# Side-chain changes in a minibinder against the exonuclease domain of RNA exonuclease 4

Target, the exonuclease domain of Aspergillus fumigatus RNA exonuclease 4: KYVAMDCEMVGVGPNPDNDSALARVSIVNFNGEQVYDSYVRPKEMITDWRTHVSGISPKHMAEARSLEQVQKDVAEILDGRILVGHAVSNDLDALLLGHPKRDIRDTSKHPPYRKIAGGGSPRLKILASEFLGLNIQDGAHSSVEDAKATMLLYRRDKEAFER

Starting design, a helical minibinder of 93 residues: QSSLTASEMLRRLDDLLLAAYEAWYRAAQSSSSSDSDGDEDAAKFAELMELVEALIDAIESGSIDSETAQEKLQYLEDKAREYRREFRRRRRR

The two are predicted to dock like this:
Amino acid sequence: KYVAMDCEMVGVGPNPDNDSALARVSIVNFNGEQVYDSYVRPKEMITDWRTHVSGISPKHMAEARSLEQVQKDVAEILDGRILVGHAVSNDLDALLLGHPKRDIRDTSKHPPYRKIAGGGSPRLKILASEFLGLNIQDGAHSSVEDAKATMLLYRRDKEAFER
Amino acid sequence: QSSLTASEMLRRLDDLLLAAYEAWYRAAQSSSSSDSDGDEDAAKFAELMELVEALIDAIESGSIDSETAQEKLQYLEDKAREYRREFRRRRRR
């Protein structure tokens, strides 16, 4: 069983350029159907919303879940599943969660996809456009949309990922 | 007084939403370690955030006329000032 996860970050505390915290998590299943989508209240005060990228603004905090609740929910969803993501170690770090490396499929580390970036870290928007013909992140990011695109990129080249 | 544009109203609502968030954040920290006064203040600021969000959505969707939107904006600004004054007064005692 497979899930894809994507997160959005905001700047917190007195040095928001240096200090990021999780503010949204989205998870989709193998078919791209939403399994989980929540805004997250960081432990520190948000001091840079990064809205033009994150899509997050103060209005979302009234409906946000606590970090502790989101950690519990996500850990339960990920348990025993293959986790698909794009640079997903950053997402796991923000959640303070681990996942077995053998059960991670990271589209940012997939050699055929790294060729698009000349061997560097490919951007999800570029991969979606090049390989799926999809225009994502047209404006602020949507973590649900990004998670769906990441799953499609995995599925498109699944045999190569599993070698 | 001159009419506000949708853009001017949205900017003031964004400022109000941020101020309500900051107040909510401080009140919520107090309630985790203090009495029911902190819980009440956090609830008031959470209500403000919800009402401000609803007005932003209405203006952006065009589902509200300019005069009604401007009246609601003034009401919410007055409420925010009232709640913040009450919150500061309790914390200074």
């Amino acid at each position: 069983k497979y899930v894809a996860m994507d997160c959005e970050m905001v700047g917190v505390g007195p040095n928001p350029d240096n200090d990021s915290a999780l503010a949204r998590v989205s998870i989709v299943n193998f078919n791209g159907e939403q399994v989980y989508d929540s805004y997250v209240r960081p432990k520190e005060m948000i001091t840079d919303w990064r809205t033009h990228v994150s899509g997050i603004s103060p209005k979302h905090m009234a409906e946000a879940r606590s970090l502790e609740q989101v950690q519990k929910d996500v850990a339960e969803i990920l348990d025993g599943r293959i986790l698909v993501g794009h640079a997903v170690s950053n997402d796991l770090d923000a959640l303070l969660l681990g996942h077995p490396k053998r059960d991670i499929r990271d589209t940012s580390k997939h050699p055929p996809y790294r060729k698009i970036a000349g061997g560097g870290s490919p951007r999800l928007k570029i991969l979606a456009s090049e390989f799926l013909g999809l225009n994502i992140q047209d404006g602020a990011h949507s973590s649900v949309e990004d998670a769906k695109a990441t799953m499609l990129l995995y599925r498109r080249d699944k045999e190569a990922f599993e070698r | 007084q001159s009419s506000l544009t949708a853009s001017e109203m949205l900017r003031r609502l964004d400022d109000l939403l941020l101020a309500a968030y900051e107040a909510w954040y401080r009140a919520a920290q107090s309630s985790s370690s203090s009495d029911s006064d902190g819980d009440e203040d956090a609830a008031k600021f959470a209500e403000l955030m919800e009402l401000v969000e609803a007005l932003i959505d209405a203006i952006e969707s065009g589902s509200i006329d300019s005069e009604t939107a401007q009246e609601k904006l003034q009401y919410l600004e007055d409420k925010a000032r009232e709640y913040r004054r009450e919150f500061r007064r309790r914390r200074r005692r």

The site has two neighboring parts: a target loop running from R41 to W49, and a helical stretch that includes target P58, K59 and M61. In the starting design, binder helix 1 lies along the loop and reaches the helical stretch, while binder helix 2 meets target K59.

Every statement about binding here rests on computed structures and outcomes, not on experiments. Below, target residues are always labeled as such, and all other residues belong to the binder. Each step starts from the best design so far and is compared with it.

## Step 1: L18Q

L18, on helix 1, rests against target W49. Replacing it with glutamine is expected to enhance affinity, and the change is kept. Q18 forms hydrogen bonds to target W49 and the backbone of target I46. Although both partners are hydrophobic residues, they offer polar groups, and the amide probably helps by satisfying these as leucine cannot.

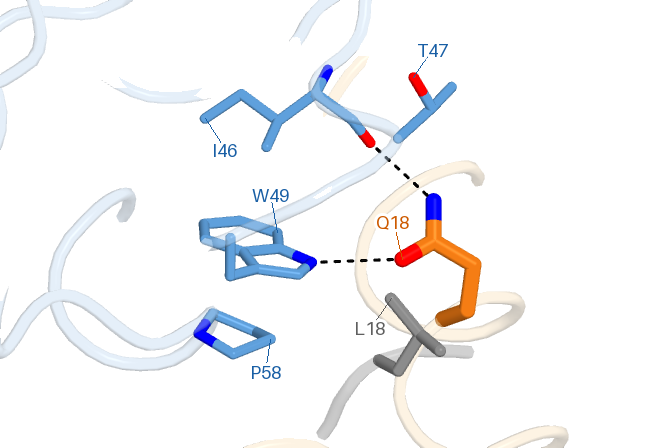
L18Q beside target I46, T47, W49 and P58, with the old side chain in gray, the new one in orange and target residues in blue. Throughout, dashed lines are the polar contacts of just the one model drawn; the text goes by what most predictions agree on, which may be fewer bonds.

## Step 2: Q18I/A28M

Q18 holds its hydrogen bonds to target I46 and W49, while A28, farther along helix 1, only grazes target R41. The pair is expected to reduce affinity and is discarded. I18 makes just a glancing contact with target P58, and M28 engages target R41 no better than alanine. Y21 picks up target P58, but the lost hydrogen bonds probably matter more.

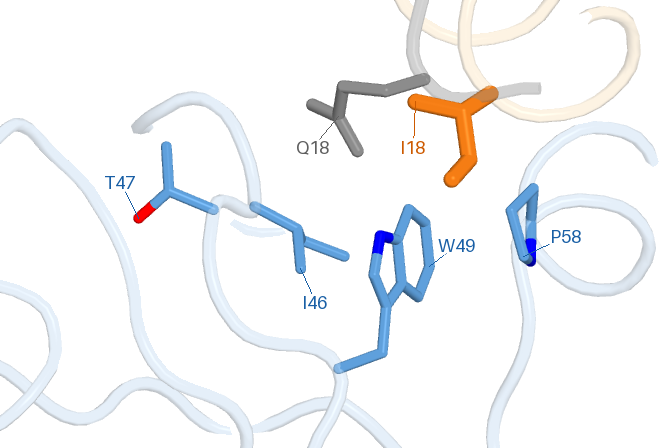
Q18I with target I46, T47, W49 and P58.

## Step 3: E22G/M49F

E22 on helix 1 lies against target M45, and M49 on helix 2 against target P58. Predicted affinity falls, so neither change is retained. G22 nearly loses target M45. F49 reaches target P58 and K59, but W24 loses its contact with target A62. Glycine removes packing surface and tends to destabilize helices, while a rigid ring may fit less well than methionine; either could be responsible.

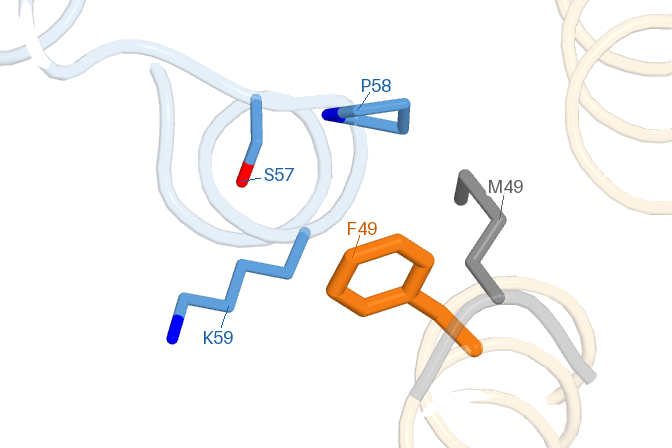
M49F next to target S57, P58 and K59.

## Step 4: Y21K/R26E

Y21 nestles among target M45, I46, W49 and M61 and hydrogen-bonds to the backbone of target I46; R26 only brushes target M45. These changes are expected to reduce affinity sharply and are dropped. The variant cannot be placed reliably on the target. Putting a charge where an aromatic ring fills a hydrophobic cluster is the likelier cause, although R26E may contribute.

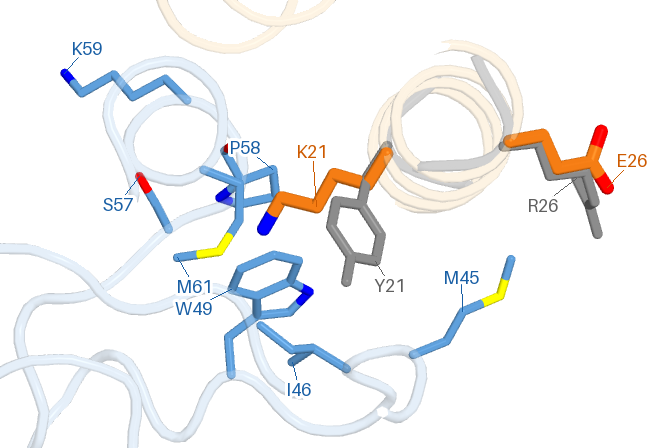
Y21K/R26E overlaid on the earlier design's pose, with target residues including M45, I46, W49 and M61.

## Step 5: Y21W/M49W

Tryptophan replaces both Y21, in its hydrophobic cluster, and M49, which touches target P58. A large reduction in affinity is expected, and the L18Q design remains the best so far. No dependable binding arrangement emerges. The bulkier rings may crowd the interface, and W21 also lacks the tyrosine hydroxyl, but the two changes cannot be judged separately.

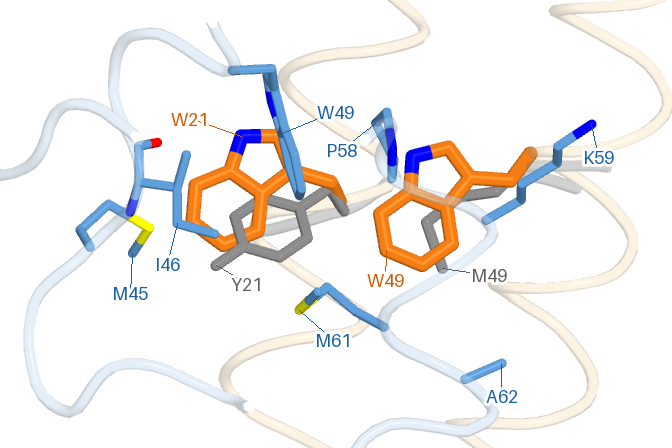
Y21W/M49W with target M45, I46, W49, P58, K59, M61 and A62.

## Step 6: Y25F/A42T

Y25 contacts target M45 and hydrogen-bonds to the backbone of target K43, whereas A42, on helix 2, has no consistent partner. Together the changes are expected to enhance affinity, and both are carried forward.

F25 lies against target E44 and M45, and T42 reaches target A62. Elsewhere, F45 gains target P58 and A62, and M49 gains target K59, while L17 leaves target P58 and E53 loses its hydrogen bond to the backbone of target K59. Broader packing by helix 2 may outweigh the lost bonds, though neither change can be credited alone.

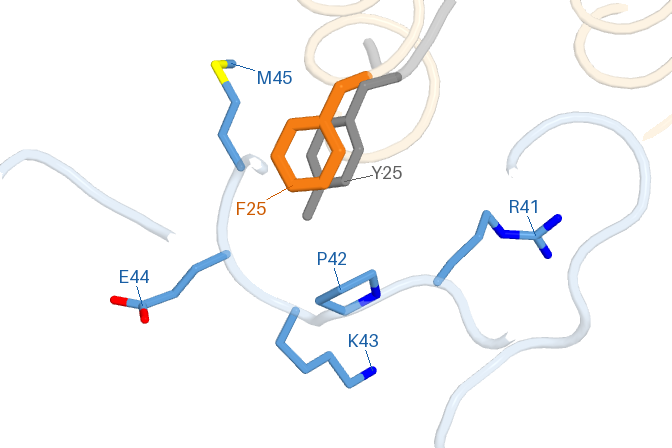
Y25F alongside target residues R41 to M45.

## Step 7: F25W/T42I

F25 covers target E44 and M45, and T42 touches target A62. Enlarging both is expected to reduce affinity, so F25 and T42 stay. W25 adds contact with target K43, but I42 has no stable partner, F45 comes away from target P58 and A62, and R26 leaves target M45. The earlier L17 and E53 contacts return, suggesting that the larger side chains undo the seating reached in step 6.

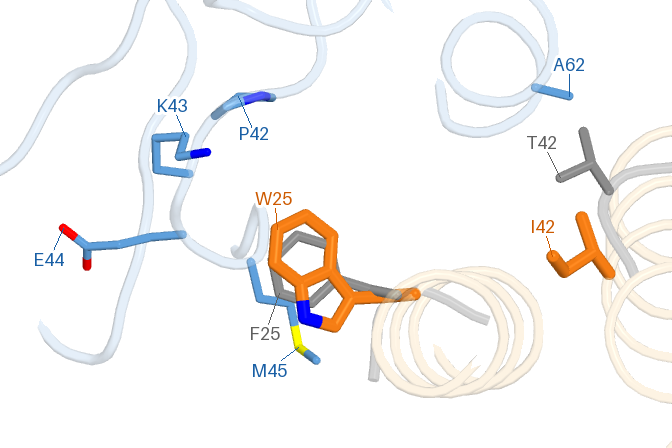
F25W/T42I with target P42, K43, E44, M45 and A62.

## Step 8: A28L/R84I

Neither A28 nor R84, on helix 3, makes lasting contact with the target. The variant is expected to have enhanced affinity and becomes the best design so far. L28 now leans on target R41, while I84 remains off the interface. Leucine plausibly uses the nonpolar stem of the arginine, although an indirect effect of R84I on the fold cannot be excluded.

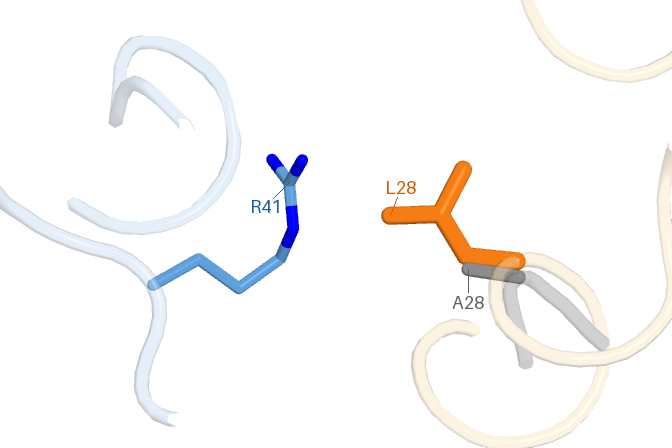
A28L beside target R41.

## Step 9: S31P/M49A

S31, on helix 1, has no regular target contact, whereas M49 spans target P58 and K59. Predicted affinity drops steeply, and the pair is set aside. The modelled complex is too uncertain to assign contacts. Proline may distort helix 1, and alanine removes most of the side chain that reaches the target; this step alone cannot distinguish the two.

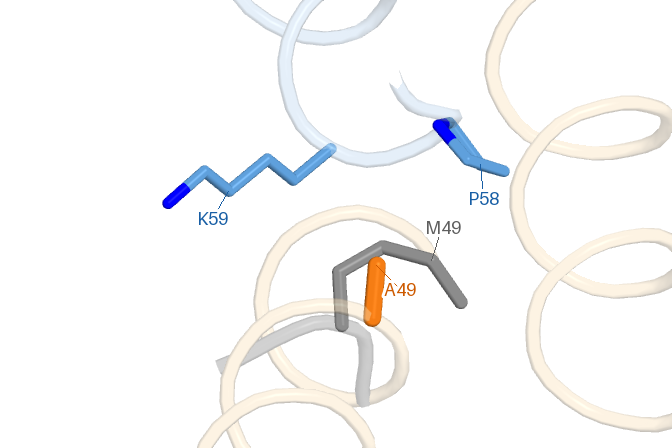
M49A superimposed on the earlier design's pose, near target P58 and K59.

## Step 10: R26F/T42F

R26 now rests on target M45, and T42 on target A62. Phenylalanine at both positions is expected to reduce affinity greatly and is not adopted. F26 keeps target M45, but F42 scarcely meets target A62. F45 loses target P58 and A62, and Q29 loses a hydrogen bond to the backbone of target K43. As in step 7, the L17 and E53 contacts reappear, so bulk at position 42 may be shifting helix 2.

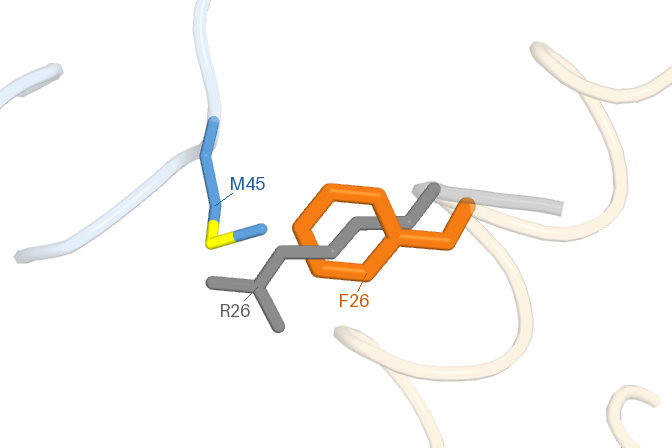
R26F beside target M45.

## Step 11: E22K/F45H

E22 contacts target M45, and F45 covers target P58 and A62. Affinity is expected to be much reduced, leaving the step 8 design in place. The variant has no trustworthy placement on the target. Histidine is more polar than phenylalanine and may suit this nonpolar patch poorly, though the charge reversal at position 22 could also matter.

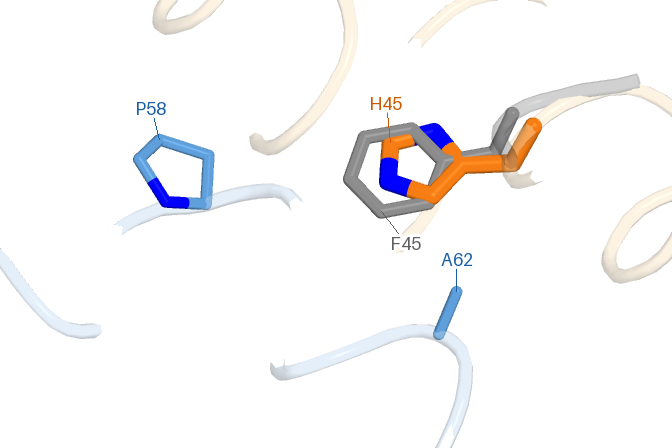
F45H with target P58 and A62.

## Step 12: M49A

M49, which lies across target P58 and K59, is now shortened on its own. This single change is expected to reduce affinity severely and is rejected. Again no reliable complex is obtained, so M49A suffices for a loss like that in step 9. The long, flexible methionine probably fills space against the target that alanine leaves empty.

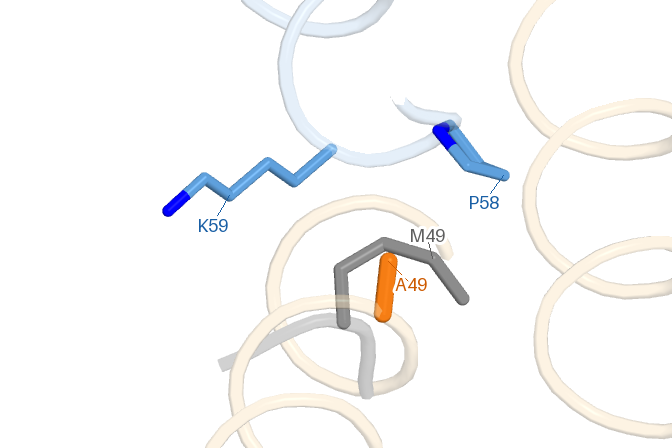
M49A laid onto the earlier design's pose, with target P58 and K59.

## Step 13: F45W

F45 sits over target P58 and A62. With tryptophan there, reduced affinity is expected, and phenylalanine is retained. W45 finds no stable contact. T42 also leaves target A62, M49 leaves target K59, and Q29 loses its bond to target K43, while L17 and E53 regain their earlier contacts. The larger ring apparently cannot settle on this small patch and unseats its neighbors.

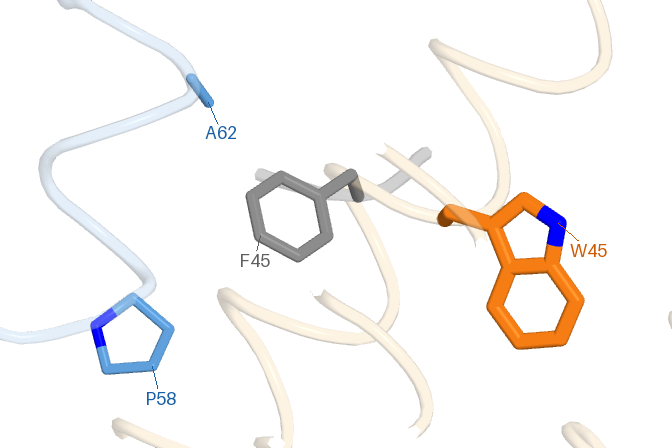
F45W near target P58 and A62.

## Step 14: W24Q/L28Y

W24 presses against target M61 and A62, and L28 against target R41. The prediction is a large reduction in affinity, so both changes are abandoned. Y28 keeps target R41 and adds a hydrogen bond to it, but Q24 only skims its partners. Q18 and Q29 lose their bonds to the target backbone, and T42 leaves target A62. Losing the broad tryptophan surface is the likelier cause, although it is not tested alone.

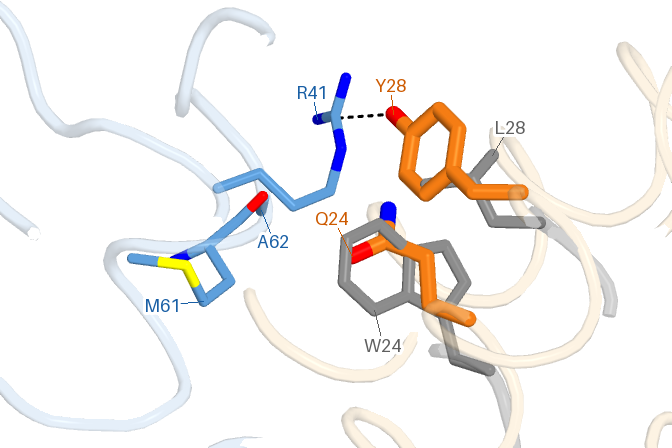
W24Q/L28Y with target R41, M61 and A62.

## Step 15: L17I/E22D

L17 is in marginal contact with target P58, and E22 lies on target M45. These conservative changes are expected to reduce affinity and are not kept. I17 meets target P58 more fully and D22 still touches target M45, but Q18 loses its hydrogen bond to the backbone of target I46. That indirect loss may explain the result.

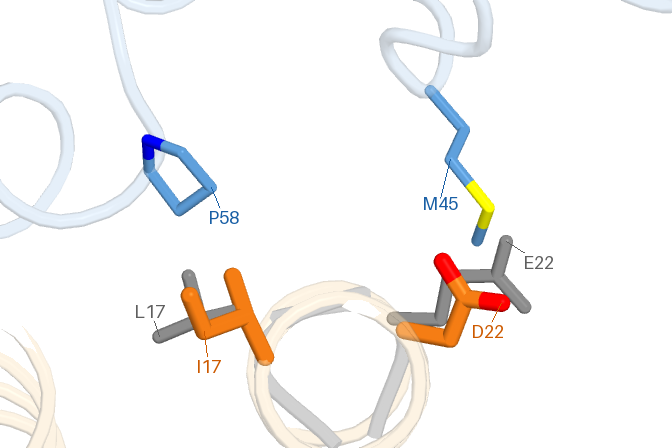
L17I/E22D with target M45 and P58.

## Step 16: L17D/E22M

The same positions change again: L17 at the edge of target P58, and E22 on target M45. This combination is expected to enhance affinity and becomes the best design so far.

D17 contacts target P58, and M22 contacts target M45. Y21 gains target P58 and E53 recovers its bond to the backbone of target K59, while R26, Q29 and T42 lose their contacts with target M45, K43 and A62, respectively. A long, uncharged side chain plausibly suits target M45 better than glycine or the charged residues tried at position 22, but the contribution of D17 is unresolved.

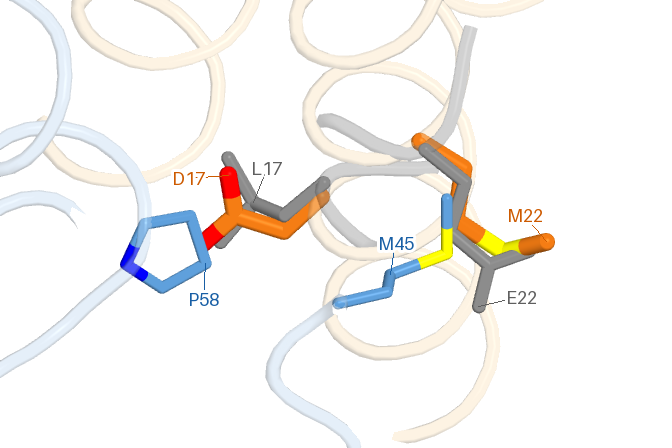
L17D/E22M with target M45 and P58.

## Step 17: S2P/F87I

S2, in the N-terminal loop, and F87, on helix 3, have no persistent target partners. The pair is expected to reduce affinity and is discarded. Neither new residue engages the target. Y21 loses target P58 and E53 loses its hydrogen bonds to target S57 and K59, while R26, T42 and F45 gain packing. The contacts do not explain how these changes cause that shift.

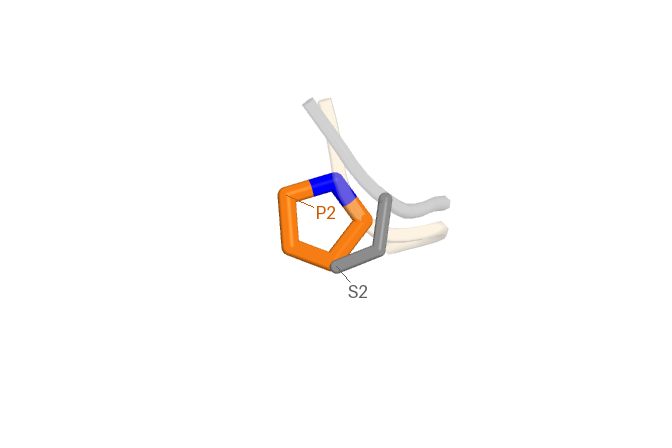
S2P, with no target residue close enough to be drawn.

## Step 18: S63A

S63 lies in a binder loop without sustained target contact. Predicted affinity is essentially unchanged, and serine stays. A63 is likewise off the interface, which is consistent with a neutral result.

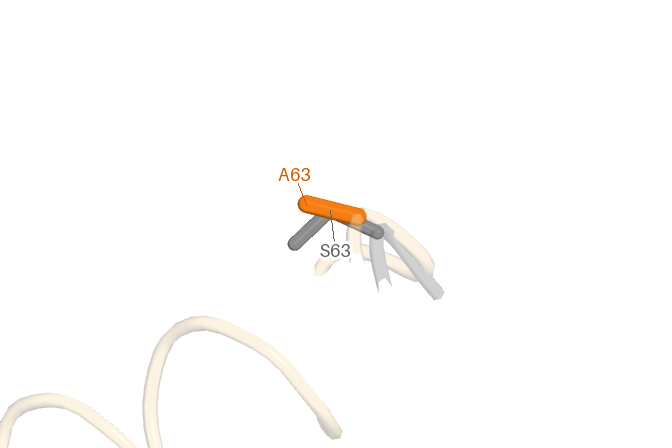
S63A, with no target residue near enough to show.

## The resulting design

The best design overall comes from step 16: QSSLTASEMLRRLDDLDQAAYMAWFRALQSSSSSDSDGDEDTAKFAELMELVEALIDAIESGSIDSETAQEKLQYLEDKAREYIREFRRRRRR

It carries L17D/L18Q/E22M/Y25F/A28L/A42T/R84I. Together these changes are expected to enhance affinity greatly over the start, and the interface is modelled with confidence.

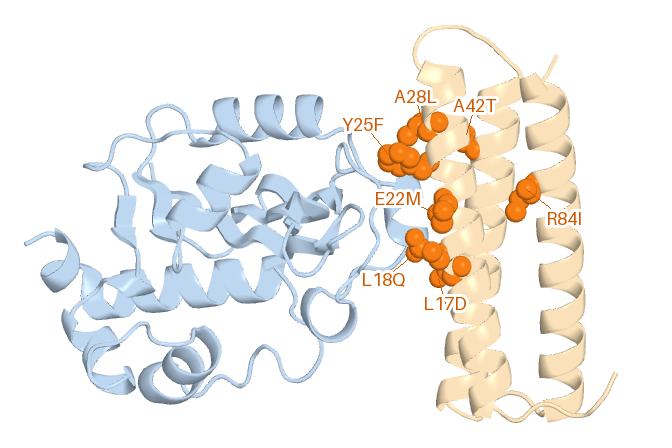
The whole final complex, with the target in pale blue, the binder in pale orange and side chains that differ from the start as orange spheres.

## What this target wants from a binder

The predictions favor a largely hydrophobic face on helix 1, supported by hydrogen bonds to the target loop. Y21 sits among target M45, I46, W49, P58 and M61 and bonds to the backbone of target I46. Glutamine at position 18, the only gain traced to a single change, bonds to that backbone and to target W49. W24 spans target R41, M61 and A62. Paired changes also support methionine at 22 and phenylalanine at 25 against target M45, leucine at 28 against target R41, and aspartate at 17 beside target P58.

On helix 2, the predictions favor a flexible methionine at 49 over target P58 and K59, with E50 lying against target K59 and E53 hydrogen-bonding to target S57 and the backbone of target K59. Phenylalanine at 45 and a small residue such as threonine at 42 are also preferred, although neither holds a steady contact in the final model.

The clearest changes to avoid are alanine at 49 and tryptophan at 45, each of which lowers predicted affinity alone. Paired changes further argue against replacing Q18, Y21 or W24, placing histidine at 45, or adding bulk at 25, 42 or 49. Overall, the models favor side chains that fit their own patch while leaving the central packing and the Q18 hydrogen bonds intact.